Designing a nanobody against Piso0_001636

A single tryptophan sits on a helix at this site, among aliphatic side chains and near strands bearing tyrosine, phenylalanine and histidine. The site belongs to Piso0_001636, a protein from Pichia sorbitophila, and the binder is a nanobody. Every structure here is a model, and every verdict on binding is a prediction drawn from it, with nothing measured.

The target, possibly one domain of the protein: MQESNRFSGKLSKEQVMQNLTDYNAWSSVEEHEACIQGKPTVILTGIPPKKLVGSDQEKQLEWVVPLDIARGELDVGEINCWFSEIERISGHRPGRITLGTQNDDSTIVYYFVHDGIVKPQRN

The starting nanobody: QVQLQESGGGLVQAGGSLRLSCAVSGITFSNYNFYWYRQAPGKQRELVAIILPAGIKFYADSAKGRFTISRDNTKNTVYLQMDNLKPEDTAVYYCNAYNNYGNYWGQGTQVTVSS

Predicted complex (target, then binder):
């Protein structure tokens, strides 16, 4: 386990999984195989130890997409594919996902991204 | 009260440039994702670009290489620099601030690109 996490160039999913379970106490962290724009990838699920947002349900399952931010310019179409793949896997299109971004080997930063396909309500 | 105010739209000839601005008040600017959408008459609203708090950026294929999203946390302002404009870029452009705390929209700014 530790040796699989030591090497530079490890998949972001491994570092995000370790961060969720070991440092953030998430439970039920699981990998899901997906295909994004023709490329095999992994999307994660897990249950945070506390609600991430006050309006969340208790023990709400969160979808987490590992992302290496050194990849340069990222595609909006990939975001839509993430939501579509989650819908295929789970039967439900979530309102948001969590990006687990790797800034360096020791740091994971999480961001919410909301589904831009849903028609927005006006202010 | 939360306000998102777009500006910088207008009439420009094909090949030209515009810089859109979205001035934001009433929220903690650094905590929000910012989106630019556009909507041409009779068409569905489409996402053009996203910028996350750390400056991570996403672009639609139609924008890549021509548009640049940026944010200035000291001025509470989001920008969309649009270069090499084409008639198909003609639309109302909307700024959106969205995170777990709220989902706010501006009123839009018209961009018209003539051939």
């Amino acid at each position: 386990m530790q040796e699989s996490n030591r090497f530079s160039g490890k998949l972001s999913k491994e570092q995000v999984m370790q961060n969720l379970t070991d440092y953030n106490a998430w439970s039920s962290v699981e990998e899901h195989e997906a295909c994004i724009q023709g490329k095999p990838t992994v999307i994660l699920t897990g249950i945070p130890p506390k609600k991430l947002v006050g309006s969340d349900q208790e023990k709400q399952l969160e979808w987490v997409v590992p992302l290496d931010i050194a990849r340069g310019e990222l595609d909006v179409g990939e975001i839509n594919c993430w939501f579509s793949e989650i819908e295929r896997i789970s039967g439900h299109r979530p309102g948001r996902i969590t990006l687990g971004t790797q800034n360096d080997d020791s740091t994971i930063v999480y961001y919410f991204v909301h589904d831009g396909i849903v028609k927005p309500q006006r202010n | 009260q939360v306000q998102l105010q777009e500006s910088g739209g207008g009439l420009v000839q094909a090949g030209g440039s515009l810089r859109l601005s979205c001035a934001v008040s009433g929220i903690t600017f650094s905590n929000y994702n910012f989106y630019w959408y556009r909507q041409a008459p009779g068409k569905q609203r489409e996402l053009v670009a996203i910028i996350l708090p750390a400056g991570i950026k996403f672009y639609a294929d139609s924008a890549k290489g021509r548009f640049t999203i940026s944010r200035d946390n000291t001025k509470n302002t989001v920008y969309l620099q649009m270069d090499n404009l084409k008639p198909e870029d003609t639309a109302v452009y909307y700024c959106n601030a969205y995170n777990n705390y709220g989902n706010y929209w501006g009123q839009g700014t018209q961009v018209t690109v003539s051939s």

Residues are numbered sequentially along each chain, without an antibody numbering scheme. All replacements are in the nanobody, and each candidate is built on the running best and compared with it.

1. What does I56→L do in CDR2? The candidate is predicted to bind far worse. Isoleucine lies against the target's I69, T101 and Y111, whereas with leucine the model finds no reliable placement for the nanobody. Both are equally large and hydrophobic, so the position of the branch probably matters.

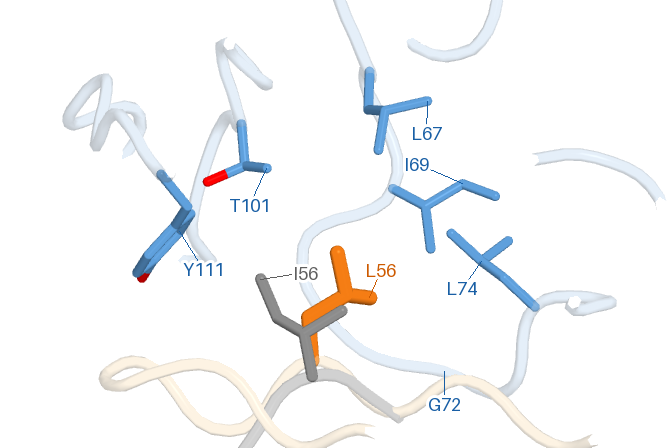
I56→L near target I69, T101 and Y111, with the old side chain gray, the new one orange and target residues blue. Each close-up shows one of several predicted models, with close polar atoms joined by dashes; the text goes by what most predictions agree on, which may be fewer bonds.

2. How does Y35→F fare in CDR1? It comes out behind in the prediction. Tyrosine only grazes the target's V113 and H114, yet removing its hydroxyl leaves the binding arrangement uncertain. The polar group may matter, though these faint contacts do not show how.

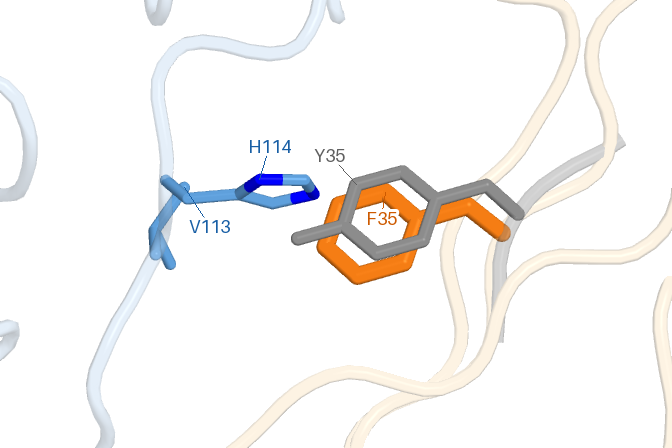
Y35→F beside target V113 and H114.

3. What about a positive charge, with I56→R? This is expected to be a much weaker binder. The snug fit against target I69, T101 and Y111 gives way to a complex that cannot be modeled with confidence. A long, charged side chain presumably suits this largely nonpolar patch poorly.

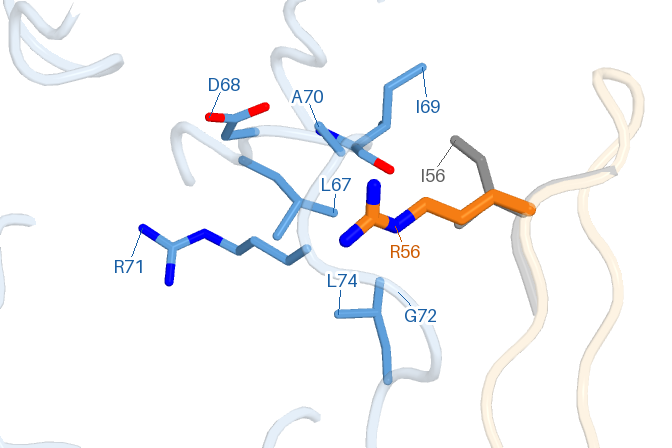
I56→R, laid onto the earlier design's pose, near target L67, I69 and L74.

4. What follows from Y59→R + N100→V, in CDR2 and CDR3? Predicted binding is about the same, and neither is kept. Arginine loses tyrosine's contact with target E73 but retains the backbone hydrogen bonds to L74 and V76, which need no particular side chain. Valine still touches target V53 and F112, trading asparagine's hydrogen bonds to R96 and H114 for packing against R96. Elsewhere the nanobody gains some packing but loses the salt bridge from its K64 to target D75, so gains and losses may cancel.

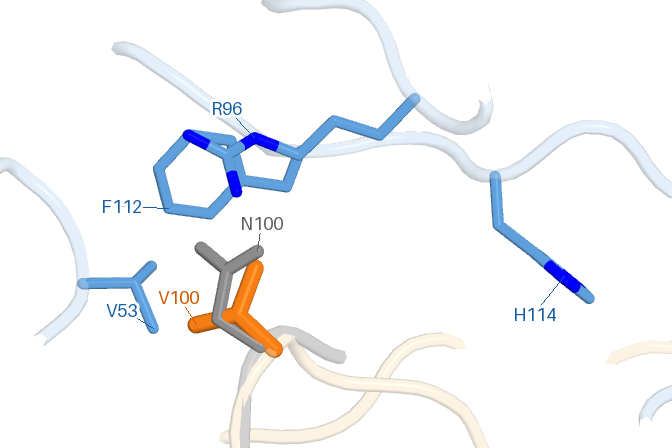
N100→V among target V53, R96, F112 and H114.

5. What happens with F58→L in CDR2? It is predicted to destabilize the complex severely. The phenylalanine ring nestles among the target's L74, D75, V76, I79, L99 and the tryptophan, W82. With leucine, no dependable arrangement emerges, suggesting that this pocket needs a broad ring to fill it.

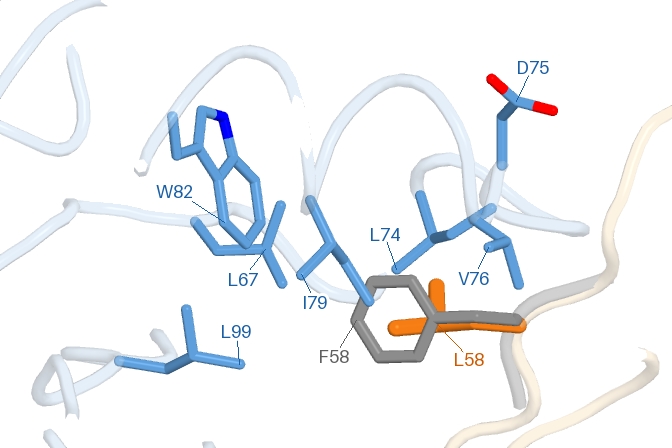
F58→L, laid onto the earlier design's pose, among target L74, V76, I79, W82 and L99.

6. And a negative charge, with I56→D? The candidate falls far behind in the prediction, with no trustworthy placement. Aspartate is short and costly to strip of water, probably a poor substitute for isoleucine against target I69, T101 and Y111.

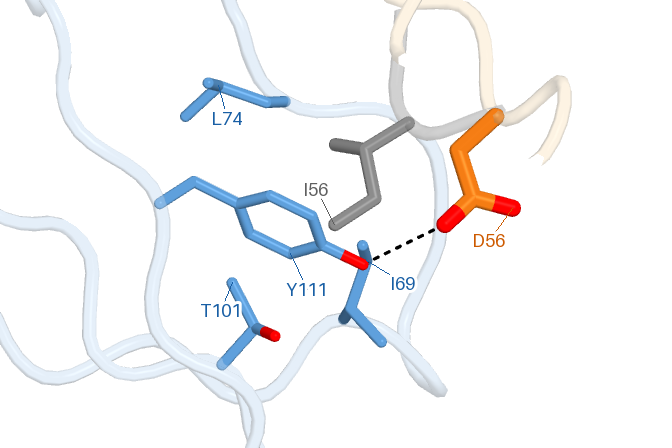
I56→D near target I69, L74, T101 and Y111.

7. What does K57→V do, between those two CDR2 positions? The prediction hardly moves, and lysine stays. Either side chain merely brushes target L74, so it likely contributes little. The nanobody's P53 also loses contact with target Y111, at no evident net cost.

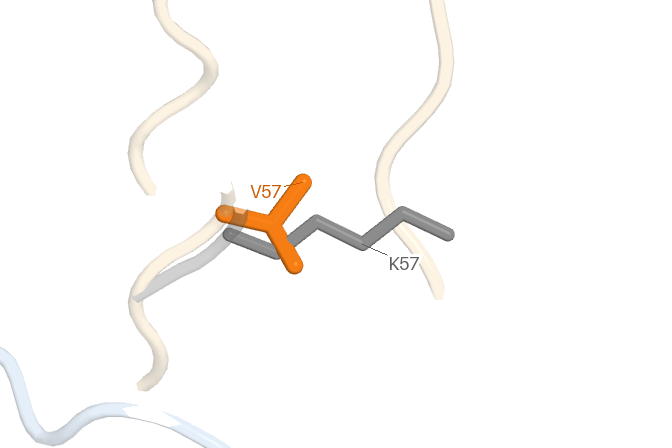
K57→V, with no target residue close enough to be drawn.

8. How does an aliphatic side chain serve, with Y35→L? It is predicted to bind worse. Tyrosine's light touch on target V113 and H114 is replaced by an uncertain docking. Leucine, like phenylalanine, has no polar tip, which may be their shared shortcoming.

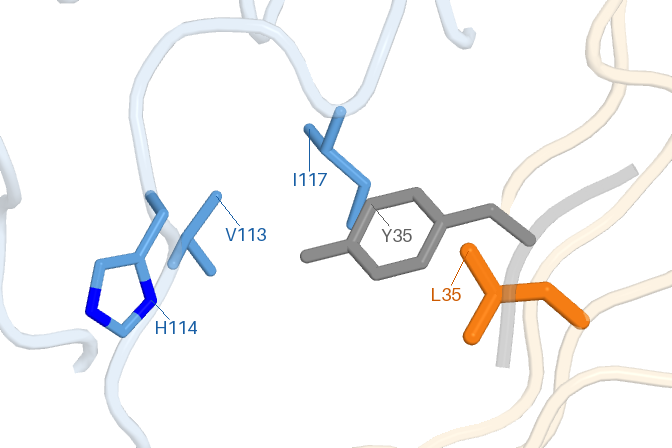
Y35→L near target V113, H114 and I117.

9. What comes of Y98→W in CDR3? This is expected to be a stronger binder, and it becomes the running best. Tyrosine rests against target H114, while tryptophan keeps that contact and also reaches D115. The larger ring plausibly covers more of the target's surface.

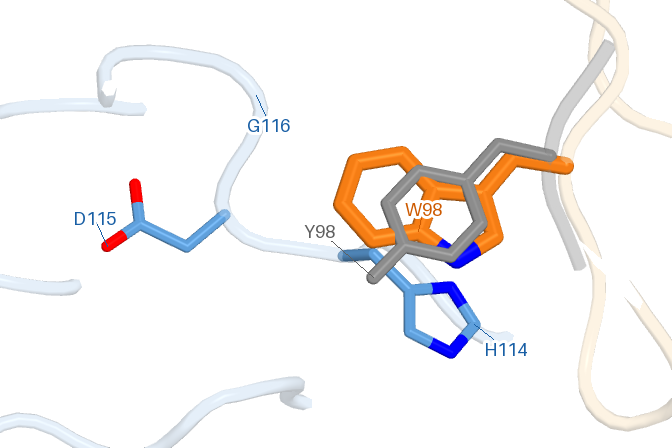
Y98→W beside target H114, D115 and G116.

10. What is the effect of P53→Y in CDR2? The candidate comes out behind in the prediction. Tyrosine preserves proline's contact with target Y111 and adds a hydrogen bond to the backbone of Y110, so the contacts do not explain the decline. Perhaps proline's rigid ring helps shape the loop.

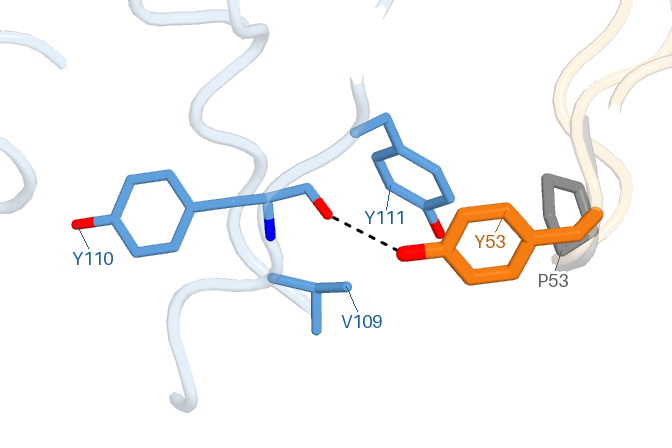
P53→Y near target V109, Y110 and Y111.

11. What does N100→P do to CDR3? It is predicted to stabilize the complex and is carried forward. In the running best, asparagine lies against target V53 and F112 without its earlier hydrogen bonds, and proline meets the same partners. The nanobody's W98 shifts from target D115 to R96, while its Y35 settles against target H114 and its I50 against V76. Proline may supply a nonpolar surface while holding the loop in a useful shape.

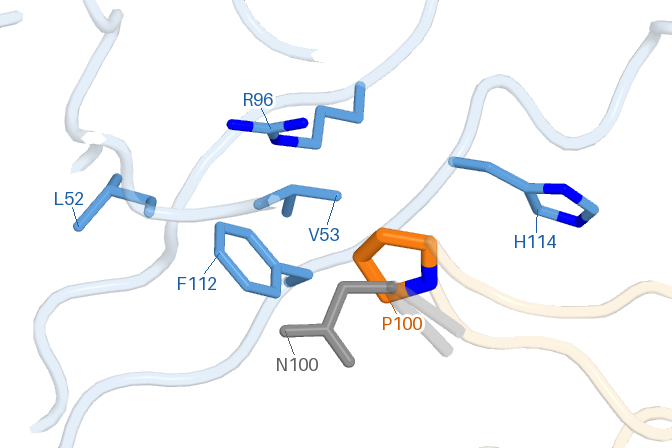
N100→P among target V53, R96, F112 and H114.

12. How does Y35→Q + Y104→S turn out? The pair comes out ahead in the prediction, and both join the running best. Glutamine maintains tyrosine's contact with target H114, neither residue at CDR3 position 104 engages the target steadily, and the nanobody's I50 leaves target V76. Glutamine fits the idea that position 35 prefers a polar group, but the contacts do not explain the gain, and neither replacement can be credited alone.

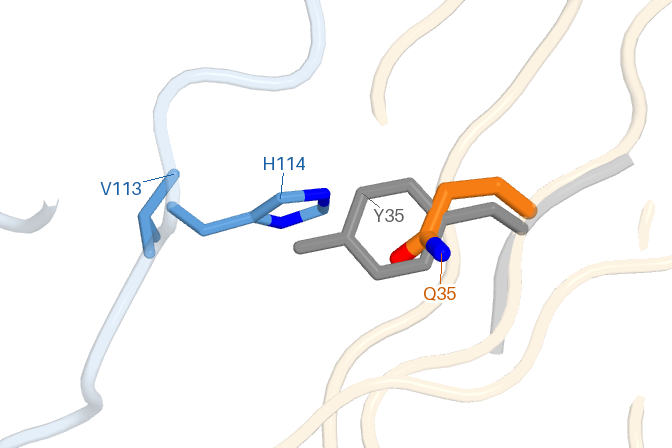
Y35→Q beside target V113 and H114.

13. What about A54→G in CDR2? Predicted binding is essentially unchanged, so alanine remains. Without the methyl group, contact with target Y111 becomes faint. The nanobody's Q35 and Y37 move from target H114 and G116 toward I117, and its L52 leaves target V113. The methyl appears dispensable.

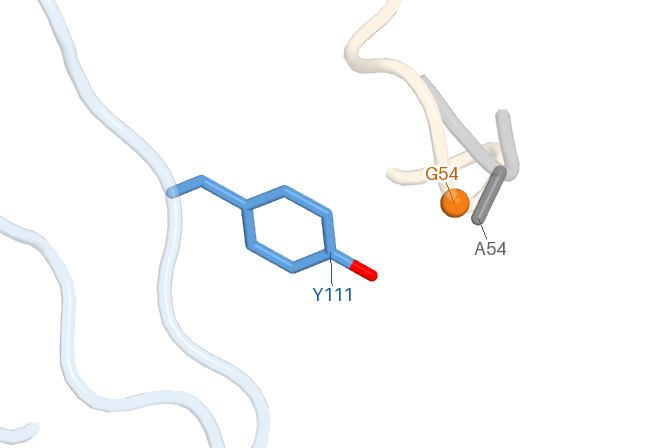
A54→G beside target Y111.

14. What does Y101→H change in CDR3? The candidate is about level in the prediction and is not adopted. Tyrosine leans on target V53 and hydrogen-bonds to the backbone of G54, while histidine only skims V53. Those tyrosine contacts seem to add little.

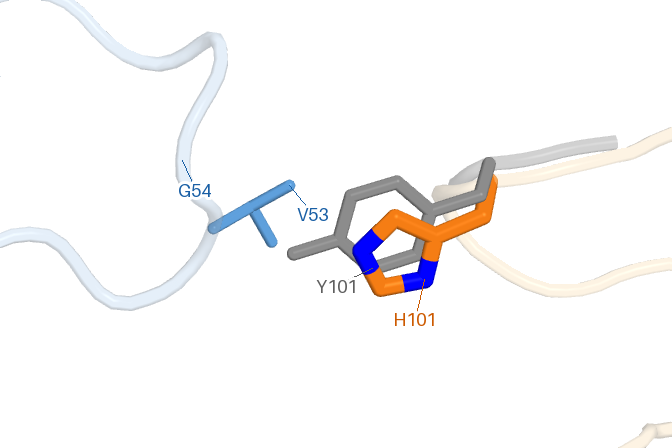
Y101→H near target V53 and G54.

15. What if the side-chain types trade places, with I56→F + F58→I? This is expected to be a far weaker binder, and the model cannot place it reliably. Isoleucine had fitted against target I69, T101 and Y111, and phenylalanine into the W82 pocket. Either replacement could be responsible, but together with the earlier candidates the result suggests that shape matters beyond hydrophobicity.

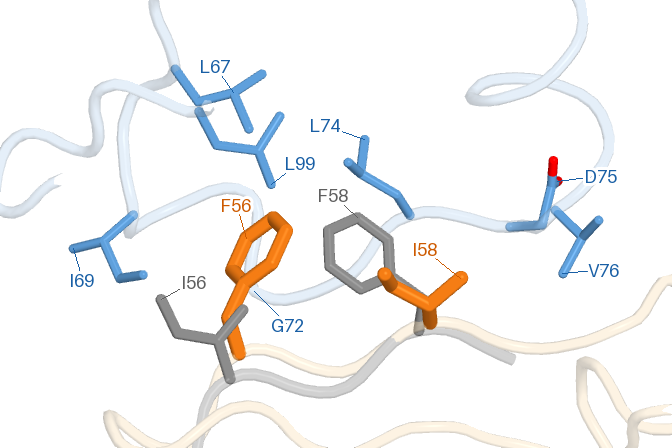
I56→F + F58→I among target I69, L74, V76 and L99.

16. Where does P100→G + Y101→L lead? It is predicted to destabilize the complex greatly. Glycine gives up proline's contacts with target V53 and F112. Leucine loses the hydrogen bond to target G54 and only grazes V53 and S55. Since histidine at 101 lost that bond harmlessly, the missing proline and a looser loop are the likelier cause, though this pair cannot prove it.

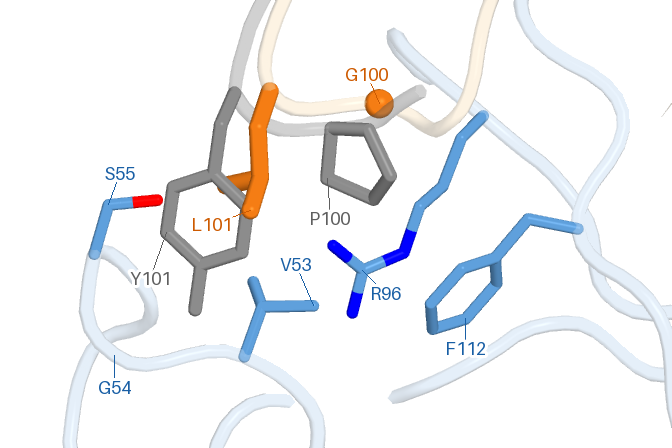
P100→G + Y101→L near target V53, G54, R96 and F112.

The best design overall is candidate 12, carrying Y35→Q + Y98→W + N100→P + Y104→S. It is predicted to bind far better than the start, with a confidently modeled interface.

Its sequence: QVQLQESGGGLVQAGGSLRLSCAVSGITFSNYNFQWYRQAPGKQRELVAIILPAGIKFYADSAKGRFTISRDNTKNTVYLQMDNLKPEDTAVYYCNAWNPYGNSWGQGTQVTVSS

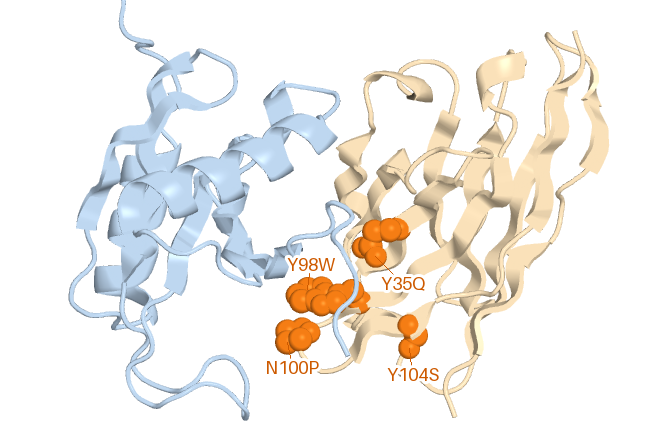
The final complex, with the target pale blue, the nanobody pale orange and the side chains that differ from the start as orange spheres.

So what does this target want? The predictions favor a hydrophobic anchor in CDR2, with phenylalanine at 58 in the pocket around target W82 and isoleucine at 56 against target I69, T101 and Y111. Proline at 53 is preferred to tyrosine, and the backbone at 59 pairs with target L74 and V76. In CDR3 they favor tryptophan at 98, spread over target R96, F112, V113 and H114, and proline at 100 against target V53 and F112. Position 35 seems to need a polar group, with glutamine favored in combination with serine at 104. Positions 54, 57 and 101 each tolerate the single replacement tried. The predictions argue against charge or altered branching at 56, smaller aliphatic residues at 58, purely nonpolar side chains at 35, and probably glycine at 100.